# Antibody Fv designs against a Mesorhizobium TfoX/Sxy family protein

The target is a TfoX/Sxy family protein, or possibly one domain of it, from an unclassified Mesorhizobium. The binding site is largely helical, with adjoining loops, and mixes nonpolar and charged side chains.

Target sequence: MVERLRAALGQRAFTEQKMFGGTCFMLNGNMLIGTSKRGLLVRVGKAAHETAAARPHARPMEMGGRAMEGYVHVAPEGTATEADLDSWLDLALAFVETLPPKSKPAKVAKKRM

Starting Fv: VH: QVQLVQSGAELKKPGSSVKVSCKASGYRLRTSIINWVKQAPGQGLEWIGRIIPAISLPHYNQDFKDKATLTVDKSTNTAYMELSSLRSEDTAVYYCARQQQAGALDWGQGTLVTVSS VL: DIQMTQSPSTLSASVGDRVTITCKASENVYNWLSWYQQKPGKAPKLLIYGASTLHTGVPSRFSGSGSGTDFTLTISSLQPDDFATYYCGQGYEDPFTFGQGTKVEVK

Predicted complex (target, then binder):
Amino acid sequence: MVERLRAALGQRAFTEQKMFGGTCFMLNGNMLIGTSKRGLLVRVGKAAHETAAARPHARPMEMGGRAMEGYVHVAPEGTATEADLDSWLDLALAFVETLPPKSKPAKVAKKRM
Amino acid sequence: QVQLVQSGAELKKPGSSVKVSCKASGYRLRTSIINWVKQAPGQGLEWIGRIIPAISLPHYNQDFKDKATLTVDKSTNTAYMELSSLRSEDTAVYYCARQQQAGALDWGQGTLVTVSS
Amino acid sequence: DIQMTQSPSTLSASVGDRVTITCKASENVYNWLSWYQQKPGKAPKLLIYGASTLHTGVPSRFSGSGSGTDFTLTISSLQPDDFATYYCGQGYEDPFTFGQGTKVEVK
Repeated sequence: MVERLRAALGQRAFTEQKMFGGTCFMLNGNMLIGTSKRGLLVRVGKAAHETAAARPHARPMEMGGRAMEGYVHVAPEGTATEADLDSWLDLALAFVETLPPKSKPAKVAKKRM
Repeated sequence: QVQLVQSGAELKKPGSSVKVSCKASGYRLRTSIINWVKQAPGQGLEWIGRIIPAISLPHYNQDFKDKATLTVDKSTNTAYMELSSLRSEDTAVYYCARQQQAGALDWGQGTLVTVSS
Repeated sequence: DIQMTQSPSTLSASVGDRVTITCKASENVYNWLSWYQQKPGKAPKLLIYGASTLHTGVPSRFSGSGSGTDFTLTISSLQPDDFATYYCGQGYEDPFTFGQGTKVEVK
């Protein structure tokens, strides 16, 4: 998975951070995608959350019994092909590229106010 | 290298509709958020809404929800805005723009829509 | 809606002058503030995003400062190419909103 994400990200200025059982890919200091044995954690933002979570092999991400709004977990079946992986990466990039670089946490959900 | 190229100027009669195209080159729309902005003659800038092309999900300014319809054709890498029930107040330059960091906008060249009886 | 108010509405200046334009938001927009330059018949051009980050290819005589509700665009030494209308815009909260513009014209 890590090699597939590196290839798909290409020339973009990304960094990697080791996490529990996986790798967290960062774009301009913002979390983009996290890998694990259970699949991908994909940052899609609050606006896309409901639609993204309804896609095949996807569900809302929960951490410690709490919903992580704006994050979606994608089972390994949901990234079986390169086209499937690119689809998730495109959605994550579309959102994360709108965030301020290495700044205070962006409140994308507050854009609706 | 990245560009948004819009369709040409339109002259329309009141009550008709218009569909403005916004074609991306040098990248795929699927990795972006596309915004639409109105600028009436001699006036400031007014946000119409945005679309998330990867999931074809639009969001509208409340003032435009009954006026504008935002769509995307991923196969042609083109975003569209349709304006319905045109009135003289709809005369403006309409911009599509790629959303950048911190909500910043990178603009297409604009499309003049003139509504004249 | 977050209202953006620019000052002044019109500014007369000479080449070489230091130009300062202010933008005030009615609510906290943090650093989700951008500055644009627009010339007659042209699309707006991004100058500064994140309140203070210079967009690629923009001359270093342009700078932005501020956060929260009060923001400033500065041109350290005005050039002939800088006579234009300038807009601030917030992208923190929907709807995105813009200042009414500041026209910088020849003295």

HC and LC mark the binder's heavy and light chains, each numbered sequentially. All structures and binding outcomes here are computed rather than measured.

## 1. HC Arg30

This design puts histidine in place of HC Arg30, a CDR-H1 residue that lies against target Asp90 and forms a salt bridge with it. Following the substitution, the binder is predicted to bind about as strongly as before, and the starting Fv remains the running best. Histidine keeps the packing without the salt bridge, suggesting that this charge pair is dispensable.

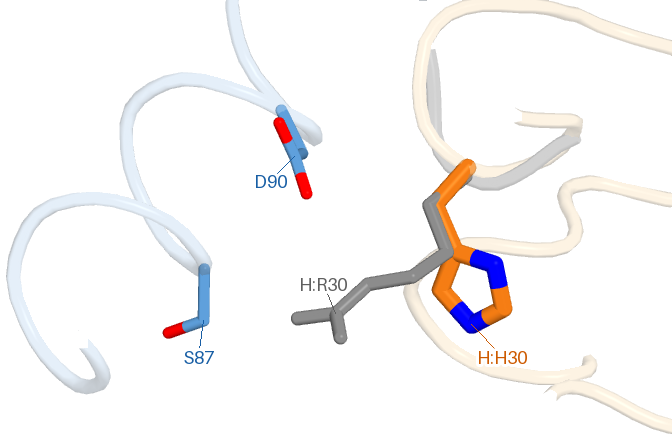
Histidine in place of HC Arg30 near target Ser87 and Asp90, with the old side chain gray, the new one orange and target residues blue. Each close-up shows one of several predicted models, with close polar atoms joined by dashes; a bond that most other predictions lack is treated as absent in the text.

## 2. HC Ala102

Tyrosine goes in place of HC Ala102 in CDR-H3, which touches target Pro100 and shares a backbone hydrogen bond with target Thr98. With this substitution, predicted binding goes down, so alanine stays. Tyrosine reaches target Pro100 and Pro101, but the hydrogen bond disappears and LC Trp32 leaves target Leu99. Fitting the ring may displace the loop's backbone.

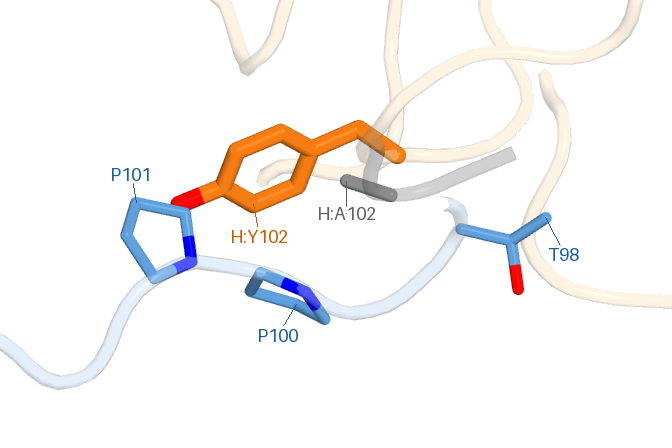
Tyrosine in place of HC Ala102, with target Thr98, Pro100 and Pro101.

## 3. HC Ala102

Here tryptophan stands in place of HC Ala102, again beside target Thr98 and Pro100. The change seems to help modelled binding, and this design becomes the running best. Tryptophan packs against target Pro100 and Val108, although LC Trp32 again loses target Leu99. Unlike tyrosine, it preserves the backbone bond to Thr98, so the gain probably comes from adding nonpolar surface while keeping that anchor.

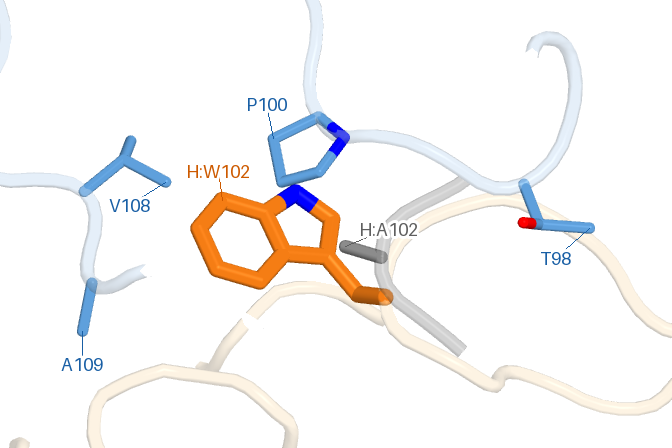
Tryptophan in place of HC Ala102, with target Thr98, Pro100, Val108 and Ala109.

## 4. HC Ile55

This design has proline in place of HC Ile55, the CDR-H2 residue nestled against target Ala48, Thr51 and Leu91. The binder is now predicted to bind far more weakly, and isoleucine is retained. No reliable bound arrangement emerges. Proline may both cover this largely nonpolar patch poorly and distort the loop.

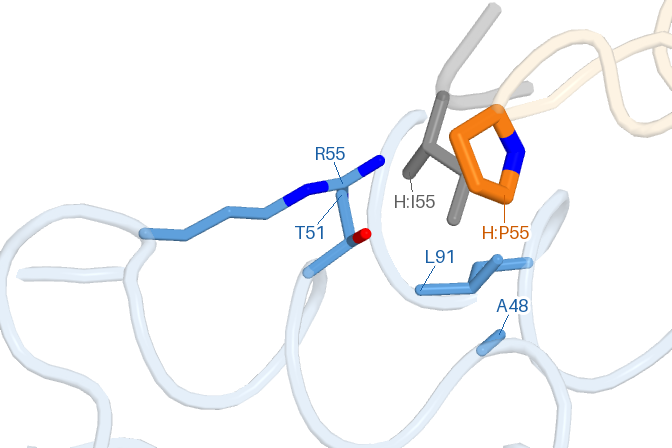
Proline in place of HC Ile55, with target Ala48, Thr51, Arg55 and Leu91.

## 5. LC Trp32

Glutamine goes in place of LC Trp32 in CDR-L1, which in the running best contacts target Pro100 and Lys111 and hydrogen-bonds to the backbone of target Ala109. Expected binding goes down sharply, and the substitution is dropped. Glutamine finds no stable contact. The HC Arg98 salt bridge to target Glu97 and the HC Trp102 backbone bond to target Thr98 also vanish, suggesting that the indole helps seat neighbouring CDR-H3.

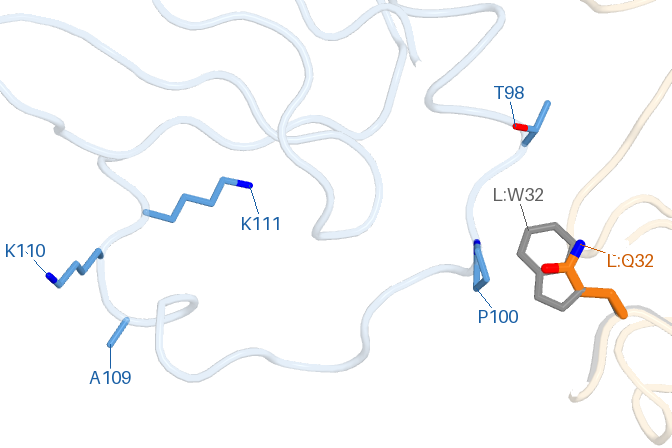
Glutamine in place of LC Trp32, with target Thr98, Pro100, Ala109, Lys110 and Lys111.

## 6. HC Gln99

Next is methionine in place of HC Gln99, a CDR-H3 residue resting on target Thr98. The change seems to help in the prediction, giving a new running best. Methionine keeps that contact, and HC Gln101 gains a backbone hydrogen bond with target Glu97. A flexible nonpolar chain may suit the threonine's methyl group better than an amide does, letting the loop settle.

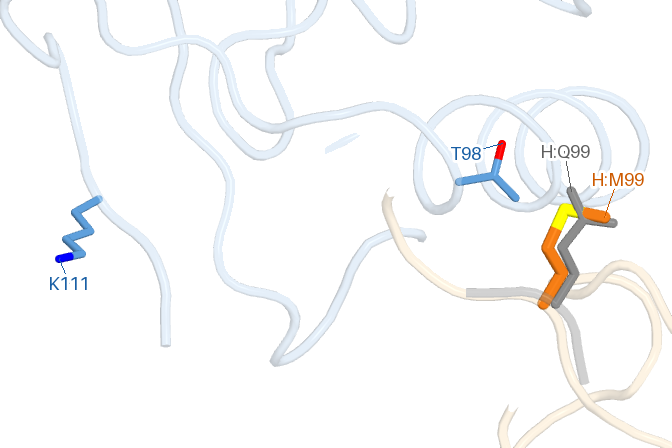
Methionine in place of HC Gln99, with target Thr98 and Lys111.

## 7. HC Arg28, Ile33 and Leu57

This design combines lysine in place of HC Arg28, leucine in place of HC Ile33 and proline in place of HC Leu57. Arg28 forms a salt bridge with target Asp90, Ile33 contacts target Ala94, and Leu57 grazes target Ala47, Ala48 and Thr51. Following these substitutions, the binder is predicted to bind far more weakly, and none is kept. The complex cannot be modelled with confidence. Proline could disturb CDR-H2, but no single substitution can be blamed.

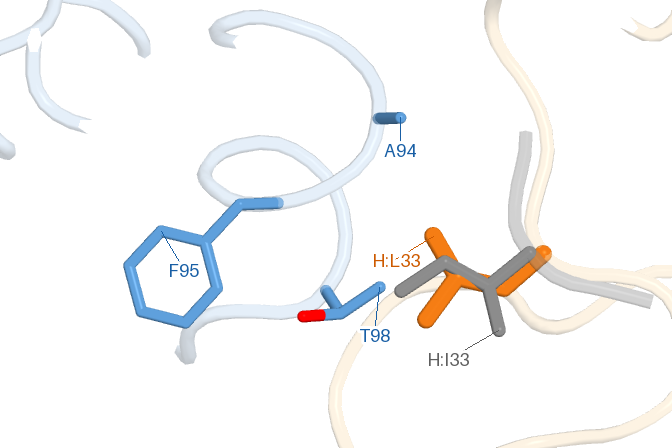
Leucine in place of HC Ile33, with target Ala94, Phe95 and Thr98.

## 8. HC Arg98

Threonine goes in place of HC Arg98, which forms a salt bridge from the base of CDR-H3 to target Glu97. Computed binding goes down, so arginine stays. The short, neutral threonine has no lasting target contact. Losing the charge pair may contribute in this design, as may fitting a branched side chain into the loop's base.

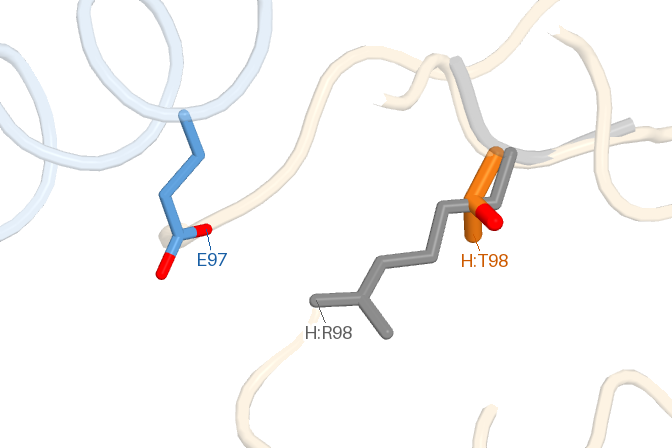
Threonine in place of HC Arg98, with target Glu97.

## 9. HC Leu29, Ala54 and Gln100

This design has isoleucine in place of HC Leu29, valine in place of HC Ala54 and lysine in place of HC Gln100. Leu29 has no stable target contact, Ala54 touches target Leu91, and Gln100 brushes target Glu97 and Thr98. The combination seems to help predicted binding, and all three enter the running best.

Valine covers target Asp90 as well as Leu91, and HC Ile52 now meets target Ala48. Ile29 stays off the target, and Lys100 remains marginal. Fuller CDR-H2 packing is a plausible explanation, though the individual effects are not separated.

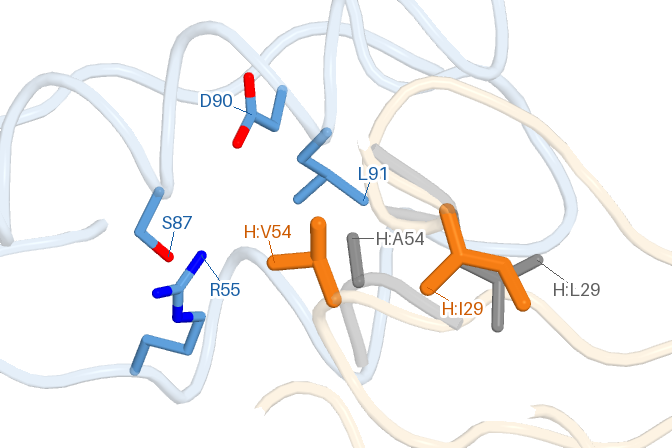
Valine in place of HC Ala54 and isoleucine in place of HC Leu29, with target Arg55, Ser87, Asp90 and Leu91.

## 10. HC Gly103

Serine goes in place of HC Gly103, a CDR-H3 residue that only skims target Thr98. The binder is expected to bind about as strongly as before, and glycine stays. Serine hydrogen-bonds to target Lys111 and, through its backbone, to Thr98. These bonds may merely offset the cost of displacing water or restricting the loop.

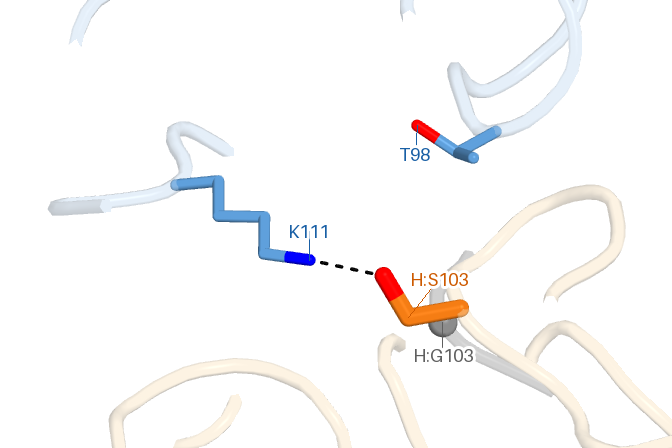
Serine in place of HC Gly103, with target Thr98 and Lys111.

## 11. HC Arg28

This design puts leucine in place of HC Arg28 in CDR-H1, which pairs with target Asp90 while lying near the like-charged target Arg12. Predicted binding goes down, and arginine is kept. Leucine makes no consistent target contact, although HC His59 picks up target Ala47. The salt bridge apparently outweighs any repulsion from Arg12.

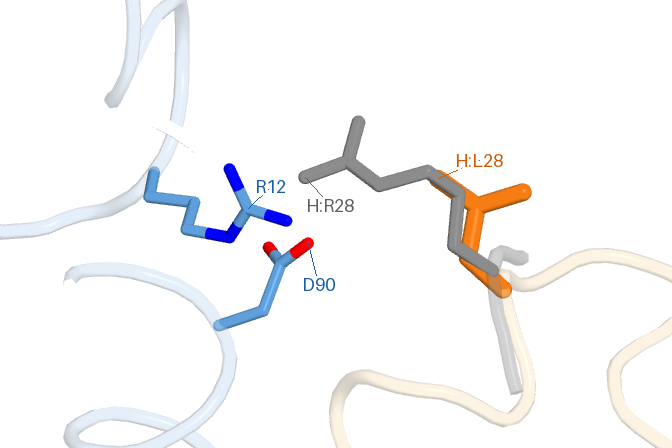
Leucine in place of HC Arg28, with target Arg12 and Asp90.

## 12. HC Thr31, HC Ser56 and LC His55

This design combines serine in place of HC Thr31, aspartate in place of HC Ser56 and arginine in place of LC His55. Only Thr31 has a regular target contact, with Asp90. The combination seems to hurt modelled binding and is set aside.

Ser31 touches target Leu93 instead, while both new charged residues stay off the target. HC Val54 gains target Ser87 and HC Ile55 gains target Arg55, but HC Ile52 loses target Ala48. These mixed shifts do not clearly explain the decline.

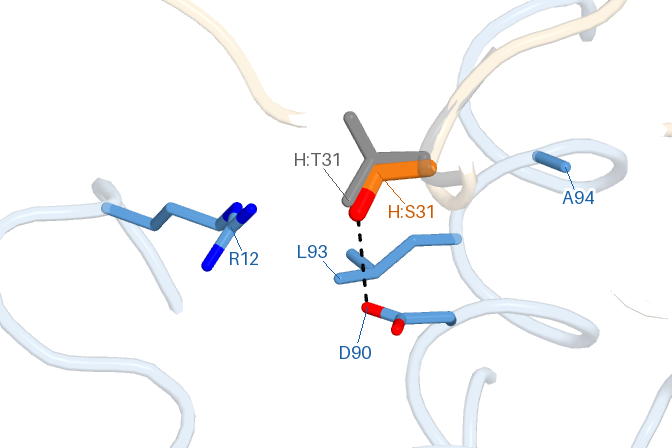
Serine in place of HC Thr31, with target Arg12, Asp90, Leu93 and Ala94.

## 13. HC Arg28

Asparagine goes in place of HC Arg28, the partner of target Asp90 and neighbour of target Arg12. Following the substitution, the binder is predicted to bind more weakly, leaving the running best unchanged. Like leucine, asparagine holds no target contact. Polarity alone seems insufficient here without arginine's reach and charge.

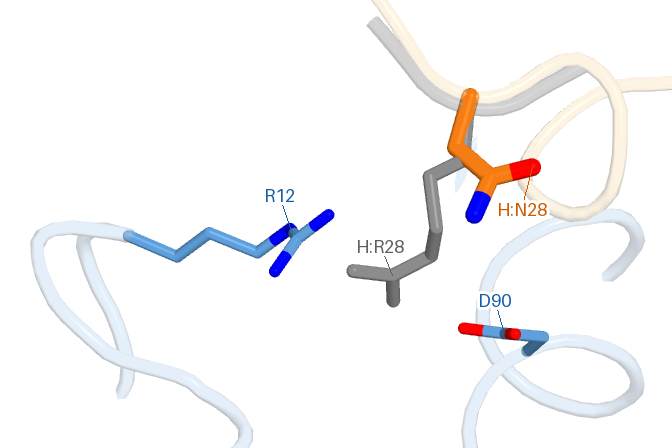
Asparagine in place of HC Arg28, with target Arg12 and Asp90.

## 14. HC Trp102

This design has serine in place of HC Trp102, which covers target Pro100 and makes the backbone bond to target Thr98. Computed binding goes down, so tryptophan stays. Serine keeps the bond but loses Pro100, while LC Trp32 regains target Leu99. Together with the alanine and tyrosine designs, this suggests that position 102 benefits from having both the bond and broad packing.

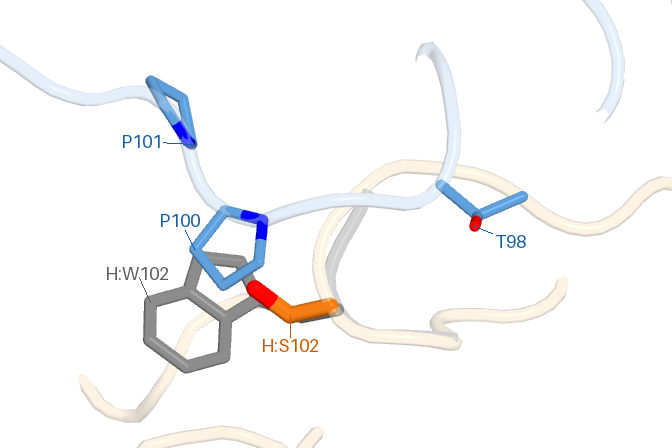
Serine in place of HC Trp102, with target Thr98, Pro100 and Pro101.

## 15. HC Arg98

Serine goes in place of HC Arg98, which in the current running best makes only glancing contact with target Glu97. The change seems to do little to predicted binding, and arginine stays. Serine has no persistent target contact. The contrast with threonine may arise because the salt bridge has already faded, or because an unbranched residue fits better.

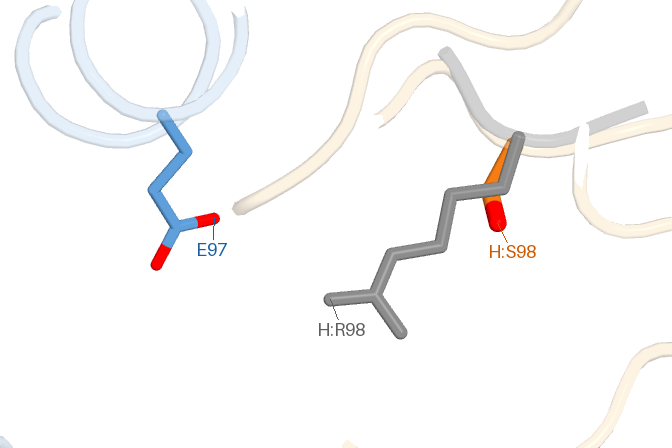
Serine in place of HC Arg98, with target Glu97.

## The overall best design

Design 9 is the overall best, with a confidently modelled interface and much stronger predicted binding than the starting Fv. It carries HC Ile29, Val54, Met99, Lys100 and Trp102.

Its sequence: VH: QVQLVQSGAELKKPGSSVKVSCKASGYRIRTSIINWVKQAPGQGLEWIGRIIPVISLPHYNQDFKDKATLTVDKSTNTAYMELSSLRSEDTAVYYCARMKQWGALDWGQGTLVTVSS VL: DIQMTQSPSTLSASVGDRVTITCKASENVYNWLSWYQQKPGKAPKLLIYGASTLHTGVPSRFSGSGSGTDFTLTISSLQPDDFATYYCGQGYEDPFTFGQGTKVEVK

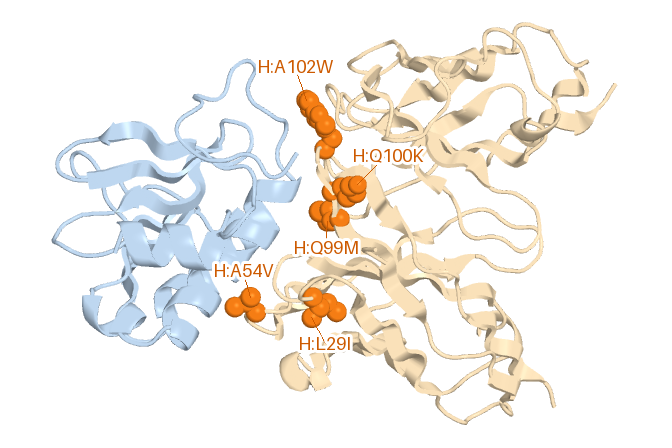
The whole final complex, with the target pale blue, the binder pale orange and side chains that differ from the start as orange spheres.

## What the target wants

Around target Thr98 and Pro100, the predictions favor methionine at HC 99 and tryptophan at HC 102 and LC 32, with CDR-H3 backbone bonds to target Glu97 and Thr98 intact. On the helices they favor aliphatic packing: HC Ile55, alongside Ile52 and Val54, covers target Ala48, Thr51 and Leu91, while HC Ile33 meets target Ala94. The clearest charge preference is HC Arg28 facing target Asp90. The charge at HC 30 appears optional, and that at HC 98 may depend on context.

The predictions argue against proline at HC 55, glutamine at LC 32, shorter neutral residues at HC 28, threonine at HC 98, and tyrosine or serine at HC 102. Extra hydrogen bonds at HC 103 bring no clear predicted gain.